Changing a nanobody against a DUF2577 protein

Our target is a DUF2577 domain-containing protein from unclassified Lachnospiraceae.

Here is its sequence, which may be a single domain of the protein: MKKKILDLMKTEFLKNLSLADLELLEGEEGEIKKRDANGIETGDIEHFAKILVEVKKGNGALSRLQIPVKIPNGKLKFKSEEIENGTQSYLVYFKDLEISFIDSKGNAYFRAKDYEIEEDKNDDFK

And here is our starting nanobody, numbered sequentially along the chain: DVQLQASGGGSVQAGGSLRLSCVASQNIDENVLLGWYRQVPGSQRERVALILDDISSYAGSVEGRFTISRDNAKNSIYLQMNNLKPEDSAVYYCRAPLLSKYWGQGTQVTVSS

This is the structural model for those sequences.
């Protein structure tokens, strides 16, 4: 019963987050060494991208929320220096955004299958 | 790439209404994120409304006046625009941002005072 209600709340939250104006703040690529069922490294490496987005102002209670999202097997689709020096501003759309787990402290960890970016030259909506 | 064709623009007096339509070239379902955008000459495109499944979001400038909706049986989304203002004059575009990078043709909306 309680588990089903939590799943519904996650679903509605993720829909609303997917519809928000998400500004790209930064990103990085990383690697995780894969392990077998016995905890022994297999020699395989899982690549991922992790991007940080911020909900733009004017989105109610979600405004200014910063969310790191992991993209398994993903790559960055932008040059980090363009974001850091302010020459480009991007909005982000996530494909299949989900909460992969919530830890014992209540922190949510987000994942998406993929993402797309859109140039945002109208900074008035920030 | 999914192609979307916007139509239904026209000229209307301030306070009037228009309903824009957008037909997709491929099946769209409730899991496809879709949106309406507009561009005033000399300005960047701005996002007007998004829809995903049964929920939608709007730019603050149009909230309460515009309604985005979808009809999956017709592979279409719509934008009902009520209480139109001269500042709503723009070329309107529809897009599935996760499925296409290209904007396609827009439809002109002109609101006279």
């Amino acid at each position: 019963m309680k588990k089903k209600i939590l799943d519904l709340m996650k679903t509605e939250f993720l829909k609303n987050l997917s519809l928000a104006d998400l500004e790209l703040l930064e990103g990085e690529e990383g690697e995780i060494k894969k392990r077998d069922a016995n905890g022994i490294e297999t020699g395989d490496i899982e690549h991922f991208a992790k991007i940080l987005v911020e909900v733009k102002k004017g989105n109610g209670a979600l405004s200014r929320l910063q969310i790191p999202v992991k993209i398994p097997n993903g790559k960055l689709k932008f040059k980090s220096e363009e974001i850091e020096n302010g020459t480009q501003s991007y909005l982000v759309y996530f494909k299949d955004l989900e909460i992969s787990f919530i830890d014992s402290k209540g922190n949510a960890y987000f994942r998406a299958k993929d993402y797309e970016i859109e140039e945002d030259k109208n900074d008035d909506f920030k | 790439d999914v192609q979307l064709q916007a139509s239904g623009g026209g000229s209307v007096q301030a306070g009037g209404s228009l309903r824009l339509s957008c037909v997709a070239s491929q099946n769209i379902d409730e899991n496809v994120l879709l949106g309406w955008y507009r561009q005033v000459p000399g300005s960047q495109r701005e996002r007007v409304a998004l829809i995903l499944d049964d929920i939608s979001s709007y730019a603050g400038s149009v909230e309460g006046r515009f309604t985005i909706s979808r009809d999956n049986a017709k592979n279409s989304i719509y934008l009902q625009m009520n209480n139109l203002k001269p500042e709503d004059s723009a070329v309107y575009y529809c897009r599935a941002p996760l499925l296409s990078k290209y904007w396609g043709q827009g439809t002109q909306v002109t609101v006279s005072s």

Every structure and every verdict on binding that follows comes from computation, and none from experiment.

Our first trial is P97->F, in the binder's CDR3. The thing to know about this change is that it strengthens the predicted interaction with the target. Proline packs against the target's Y93, and so does phenylalanine, perhaps helped by its larger nonpolar surface. The rest of the interface shifts as well. The binder's R45 gains a backbone hydrogen bond to the target's K121, its R47 a salt bridge to D123, and its L50 a contact with F125. Meanwhile the binder's Y37 and L98 lose their contacts with Y93, and its S57 loses a hydrogen bond to the backbone of the target's L19. We keep F97, and this design becomes the running best.

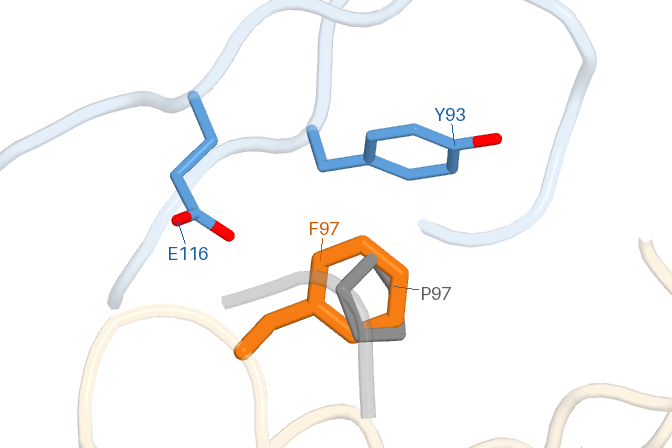
P97->F beside the target's Y93 and E116, with the old side chain in gray, the new one in orange and target residues in blue. The close-ups each come from a single predicted structure, whose polar contacts are dashed; some don't hold up in repeat predictions, and the text doesn't count them.

Next comes L50->W, in CDR2. Against the running best, it likely loses on binding, and by a wide margin. The leucine rests against two hydrophobic target residues, L19 and F125. With tryptophan, the binder can no longer be placed with confidence, so we have no new contacts to read. The double ring may simply be too large for this space.

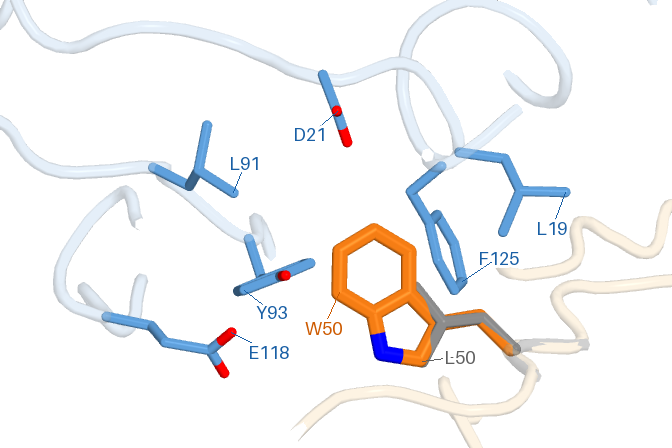
L50->W, laid onto the earlier design's pose, with the target's L19, D21, L91, Y93, E118 and F125.

Back in CDR3, we try F97->Y, and the affinity forecast is a steep decline from the running best. Phenylalanine lies against the target's Y93, while the tyrosine variant has no reliable pose. The only difference is a hydroxyl, which suggests that the spot lacks either the room or a suitable partner for it.

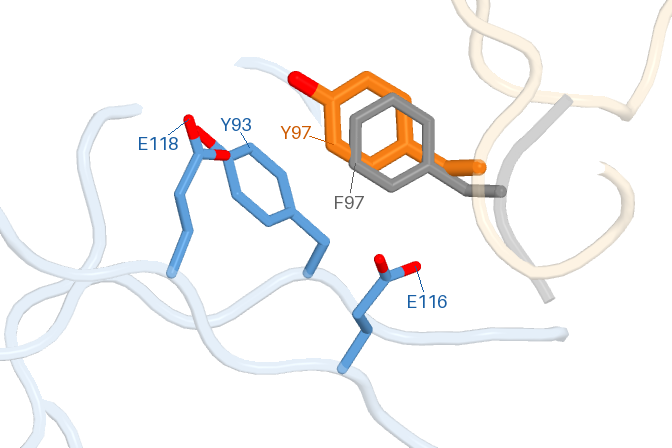
F97->Y with the target's Y93, E116 and E118.

If we apply S56->L to the binder's CDR2, predicted binding goes down. Serine only grazes the target's L19, and leucine does no more than that. We have added a greasy side chain without gaining any packing, though the contacts alone don't explain the loss.

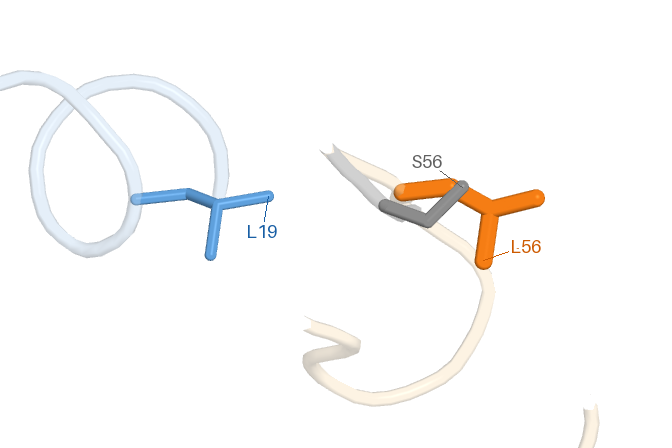
S56->L near the target's L19.

The thing to know about L52->W, also in CDR2, is that it greatly weakens the modelled interaction. The leucine packs against K15 on a target helix; remember that lysine offers a stretch of hydrocarbon below its charge. Tryptophan leaves the binding pose uncertain, possibly because it crowds that helix.

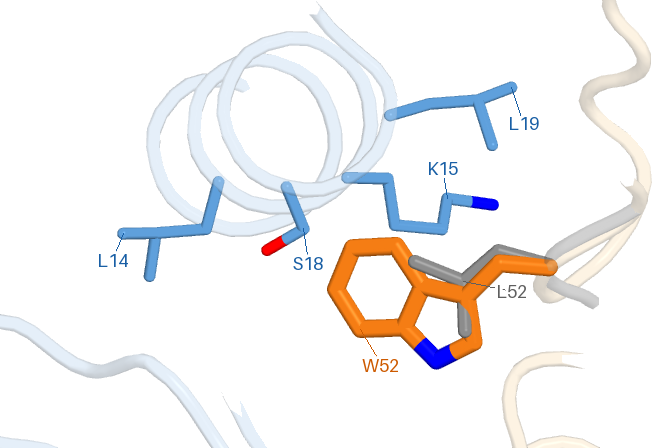
L52->W, laid onto the earlier design's pose, with the target's L14, K15, S18 and L19.

Now take L50->D. Against the running best, it likely loses heavily on binding. Where leucine touches the target's L19 and F125, aspartate would set a charge against nonpolar surface, and no convincing pose emerges. Taken with the tryptophan result, this suggests that position 50 needs both moderate size and hydrophobic character.

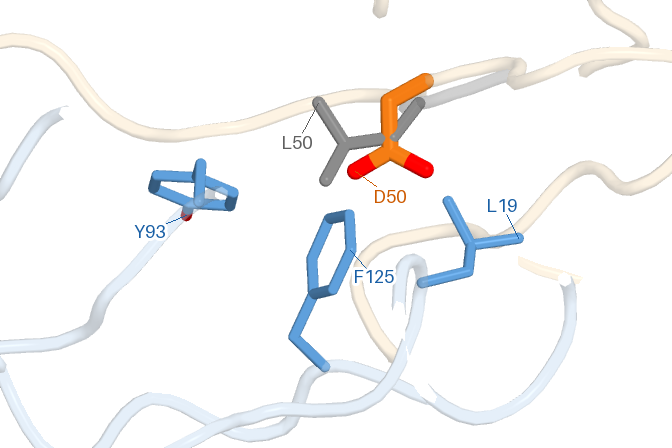
L50->D, laid onto the earlier design's pose, with the target's L19, Y93 and F125.

For F97->L, the affinity forecast is an improvement over the running best. Leucine packs against the target's Y93 just as phenylalanine does, and the gain comes even though the binder's R95 loses its salt bridge to the target's E118. So an aromatic ring is not required, and a smaller nonpolar side chain may fit more comfortably. We carry L97 forward in the new running best.

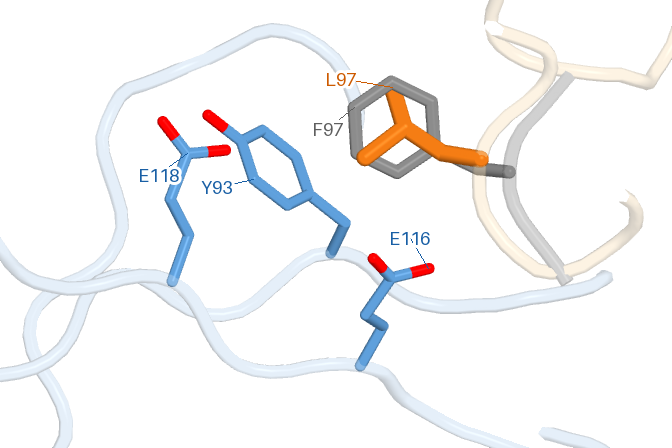
F97->L with the target's Y93, E116 and E118.

If we make the change V32->S in CDR1, binding is expected to fall sharply. Neither side chain keeps a steady contact with the target. Elsewhere, the binder's L52 gains a contact with the target's L19 while its S57 loses one, and its R45 loses the hydrogen bond to K121. Any effect is presumably indirect, and these shifts don't tell us why it is so large.

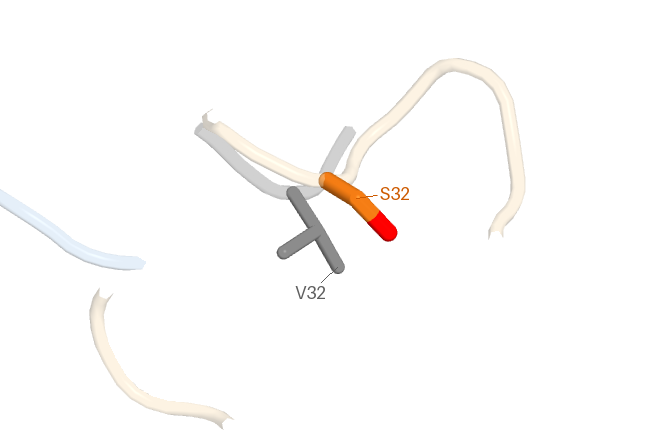
V32->S, with no target residue close enough to be drawn.

The thing to know about S56->Y is that it severely weakens the predicted interaction. Serine just brushes the target's L19, and with tyrosine the complex has no dependable pose. Both larger replacements have done worse, so this part of CDR2 may need a small residue even though it contributes little direct contact.

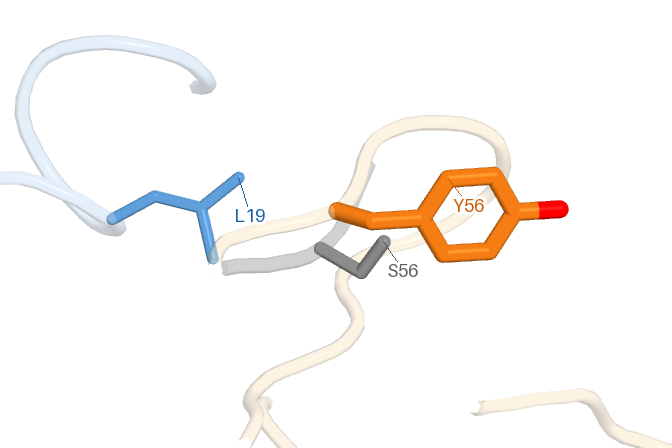
S56->Y near the target's L19.

Our next trial is L98->I, in CDR3, and against the running best it likely loses on binding. Leucine packs against the target's K95, D114, Y115 and E116, and its backbone hydrogen-bonds to E116. Isoleucine keeps all of that and adds F94. Farther away, though, the binder's R45 and R47 lose their links to the target's K121 and D123, and its S57 leaves L19 as L52 reaches it. Branching closer to the backbone may nudge the whole binder, so a local gain need not help overall.

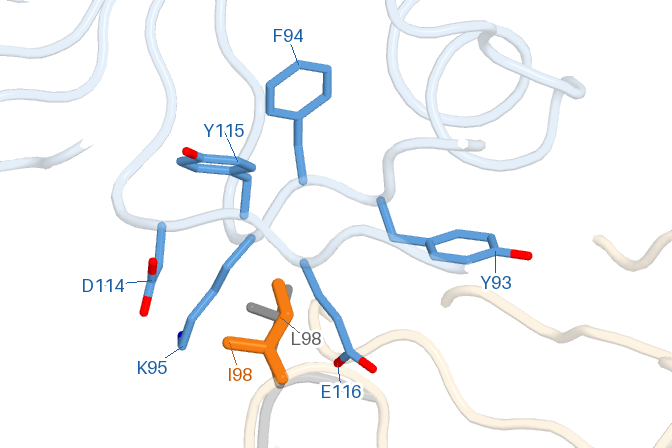
L98->I with the target's Y93, F94, K95, D114, Y115 and E116.

For Y58->N, in CDR2, the affinity forecast is a large decline from the running best. The tyrosine's backbone hydrogen-bonds to the backbone of the target's K126, whereas asparagine makes no lasting contact. The binder's L52 picks up the target's L19, but its R45, R47 and L50 let go of K121, D123 and F125, respectively. Any of these residues has a backbone to offer, so the tyrosine side chain may be what holds this one in position.

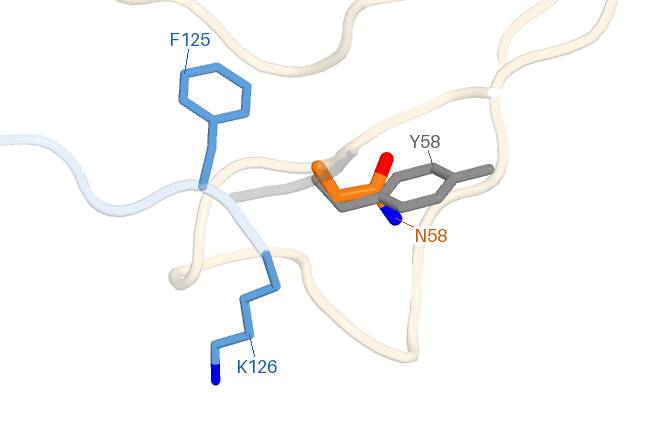
Y58->N with the target's F125 and K126.

If we apply N31->Q to CDR1, predicted binding drops a long way. Asparagine makes only glancing contact with the target's D96. Glutamine is the same amide on a chain one carbon longer, yet the binder no longer settles into a trustworthy pose. The contacts offer no explanation.

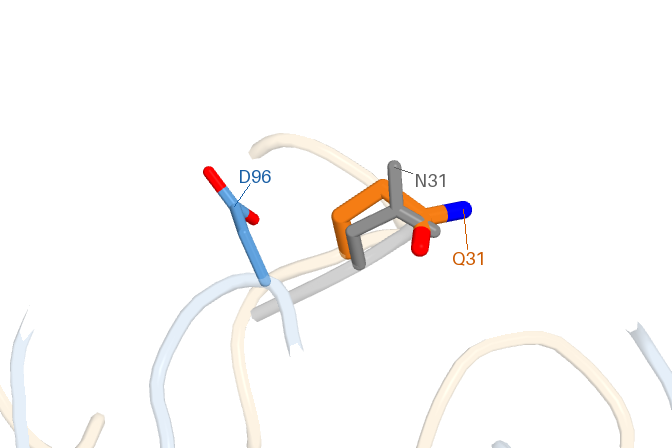
N31->Q near the target's D96.

The thing to know about I55->V, in CDR2, is that it greatly weakens the computed interaction. Isoleucine packs against K15, N16 and L19 on the target's helix. Valine, one carbon smaller, no longer reaches N16. The binder's L33 and L52 gain contacts with L19, but its S57 loses that contact, and its R45 and G60 lose backbone hydrogen bonds to the target's K121 and D124. The extra carbon may help seat the entire binder.

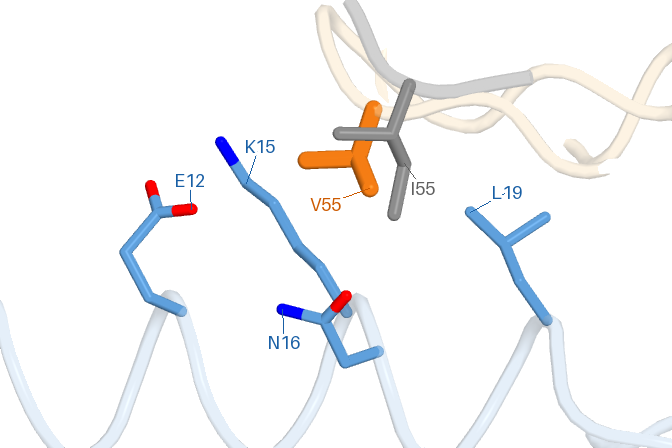
I55->V with the target's E12, K15, N16 and L19.

Staying in CDR2, we try S57->E. Against the running best, it likely loses on binding by a great deal. Serine sits against the target's L19 and F125, and with glutamate we get no reliable pose. A negative charge may be unwelcome beside those nonpolar residues, particularly on a target face that is already rich in acids.

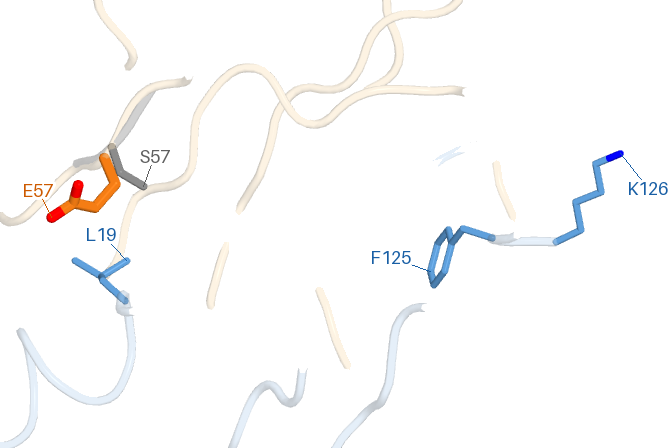
S57->E with the target's L19, F125 and K126.

For S57->F, the affinity forecast is a sharp decline from the running best. Serine's neighbors on the target, L19 and F125, might seem good company for phenylalanine, but the variant cannot be positioned with confidence. Perhaps a broad, rigid ring so near the backbone is the wrong shape.

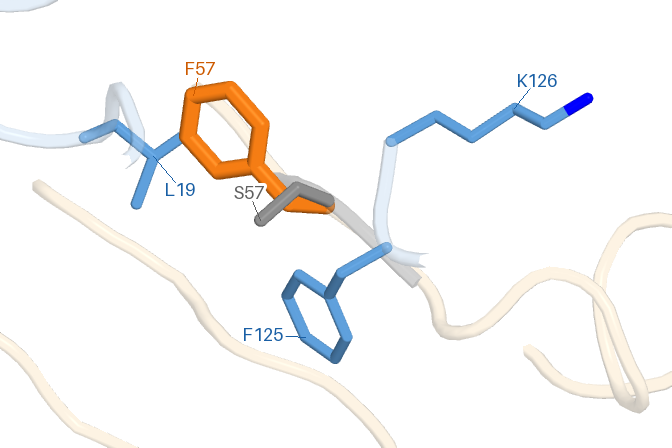
S57->F, laid onto the earlier design's pose, with the target's L19, F125 and K126.

If we put L97->W into CDR3, binding is expected to go down steeply. Leucine packs against the target's Y93, while tryptophan gives no credible pose. Leucine does better here than phenylalanine, and both tyrosine and tryptophan do far worse, which points to a nonpolar site with limited room.

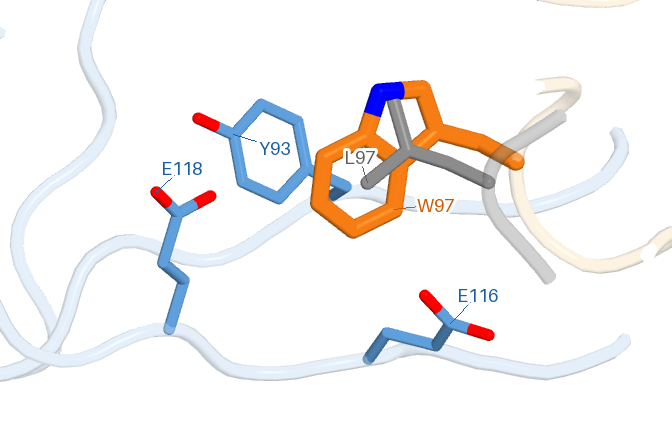
L97->W with the target's Y93, E116 and E118.

The thing to know about Y58->I is that it weakens the predicted interaction severely. Tyrosine's backbone hydrogen bond to the target's K126 disappears, and isoleucine only skims F125. The binder's L52 gains L19, but its R45, R47 and S57 lose the target's K121, D123 and F125, respectively. A polar and a nonpolar replacement have now both loosened the hold on the target's tail, supporting the idea that tyrosine positions this stretch of the binder.

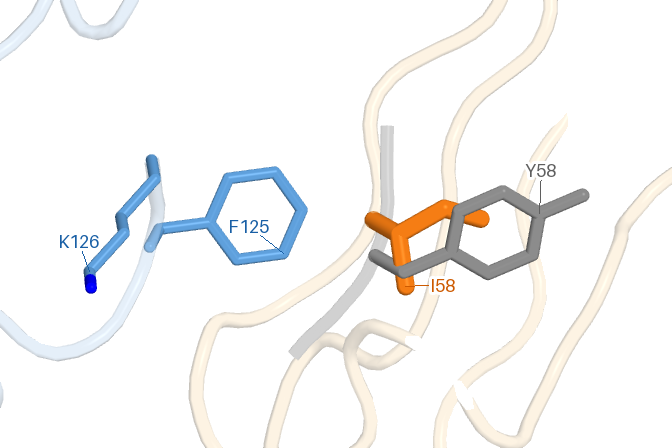
Y58->I with the target's F125 and K126.

Now consider S57->R. Against the running best, it likely wins on binding, and by a wide margin. Serine simply packs against the target's L19 and F125. Arginine keeps both contacts, hydrogen-bonds to the backbones of both residues, packs against K126 and forms a salt bridge with D21. The binder's E63 also comes to rest against K126. A slender, flexible chain with a positive tip appears to suit a site where glutamate has the wrong charge and phenylalanine the wrong shape. We keep R57 in the new running best.

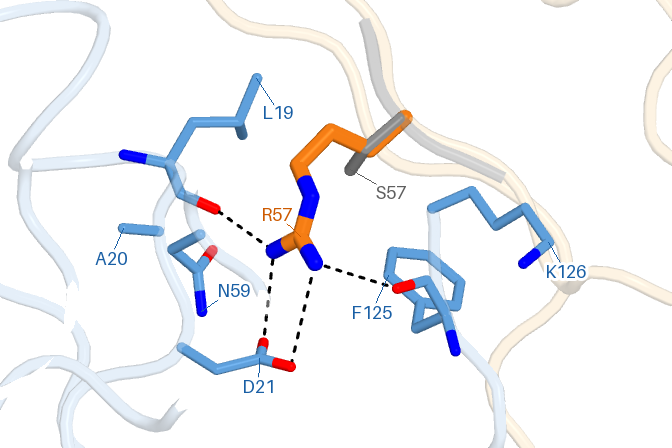
S57->R with the target's L19, A20, D21, N59, F125 and K126.

We return to V32->S, now with R57 in place, and the affinity forecast shows no real departure from the running best. Again, neither valine nor serine holds a contact with the target. The same change was very costly before, so its effect seems to depend on the rest of the binder; perhaps R57 steadies the complex enough to tolerate it. We stay with valine.

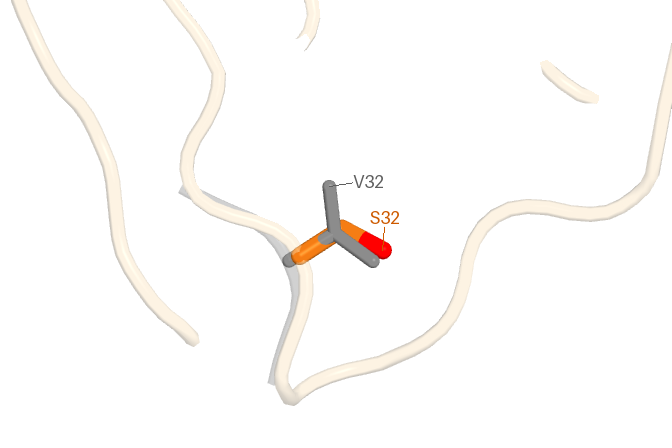
V32->S in the design carrying R57, with no target residue near enough to be drawn.

That leaves the design with P97->L and S57->R as the best overall. It is predicted to bind far better than our starting nanobody, and its interface is modelled with confidence.

Here is its sequence: DVQLQASGGGSVQAGGSLRLSCVASQNIDENVLLGWYRQVPGSQRERVALILDDISRYAGSVEGRFTISRDNAKNSIYLQMNNLKPEDSAVYYCRALLLSKYWGQGTQVTVSS

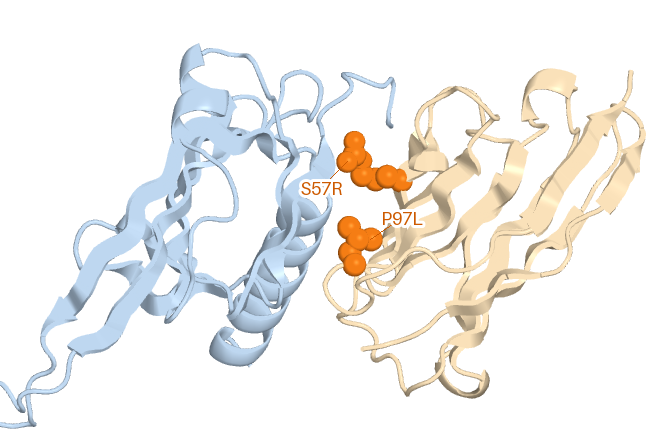
The whole final complex, with the target in pale blue, the binder in pale orange and the side chains that differ from the start as orange spheres.

So what does this target want? On its strands, the predictions favor medium-sized nonpolar side chains: leucine at binder position 97 against the target's Y93, and leucine at 98 against F94, K95 and D114 through E116. They favor the same character in CDR2, with the binder's L50 on the target's Y93 and F125, and its L52 and I55 on the helix around K15 and L19. At binder position 57 they strongly favor arginine, which links the target's L19 and D21 to its tail, and at 58 they favor keeping tyrosine, whose backbone pairs with the target's K126.

Complementary charges surround that packing in the model. The binder's R47 meets the target's D21 and D123, its R95 meets E116, and its D53 and D54 meet K15, although no trial tests those positions.

The predictions argue against tryptophan at binder positions 50, 52 and 97, tyrosine at 97, acids at 50 and 57, phenylalanine at 57, and bulk at 56. They also counsel care with changes that look conservative, such as N31->Q, I55->V and L98->I. Above all, they favor a binder that holds the target's helix, strands and tail together, since several of the weaker designs keep most of their local contacts while losing their grip on the tail.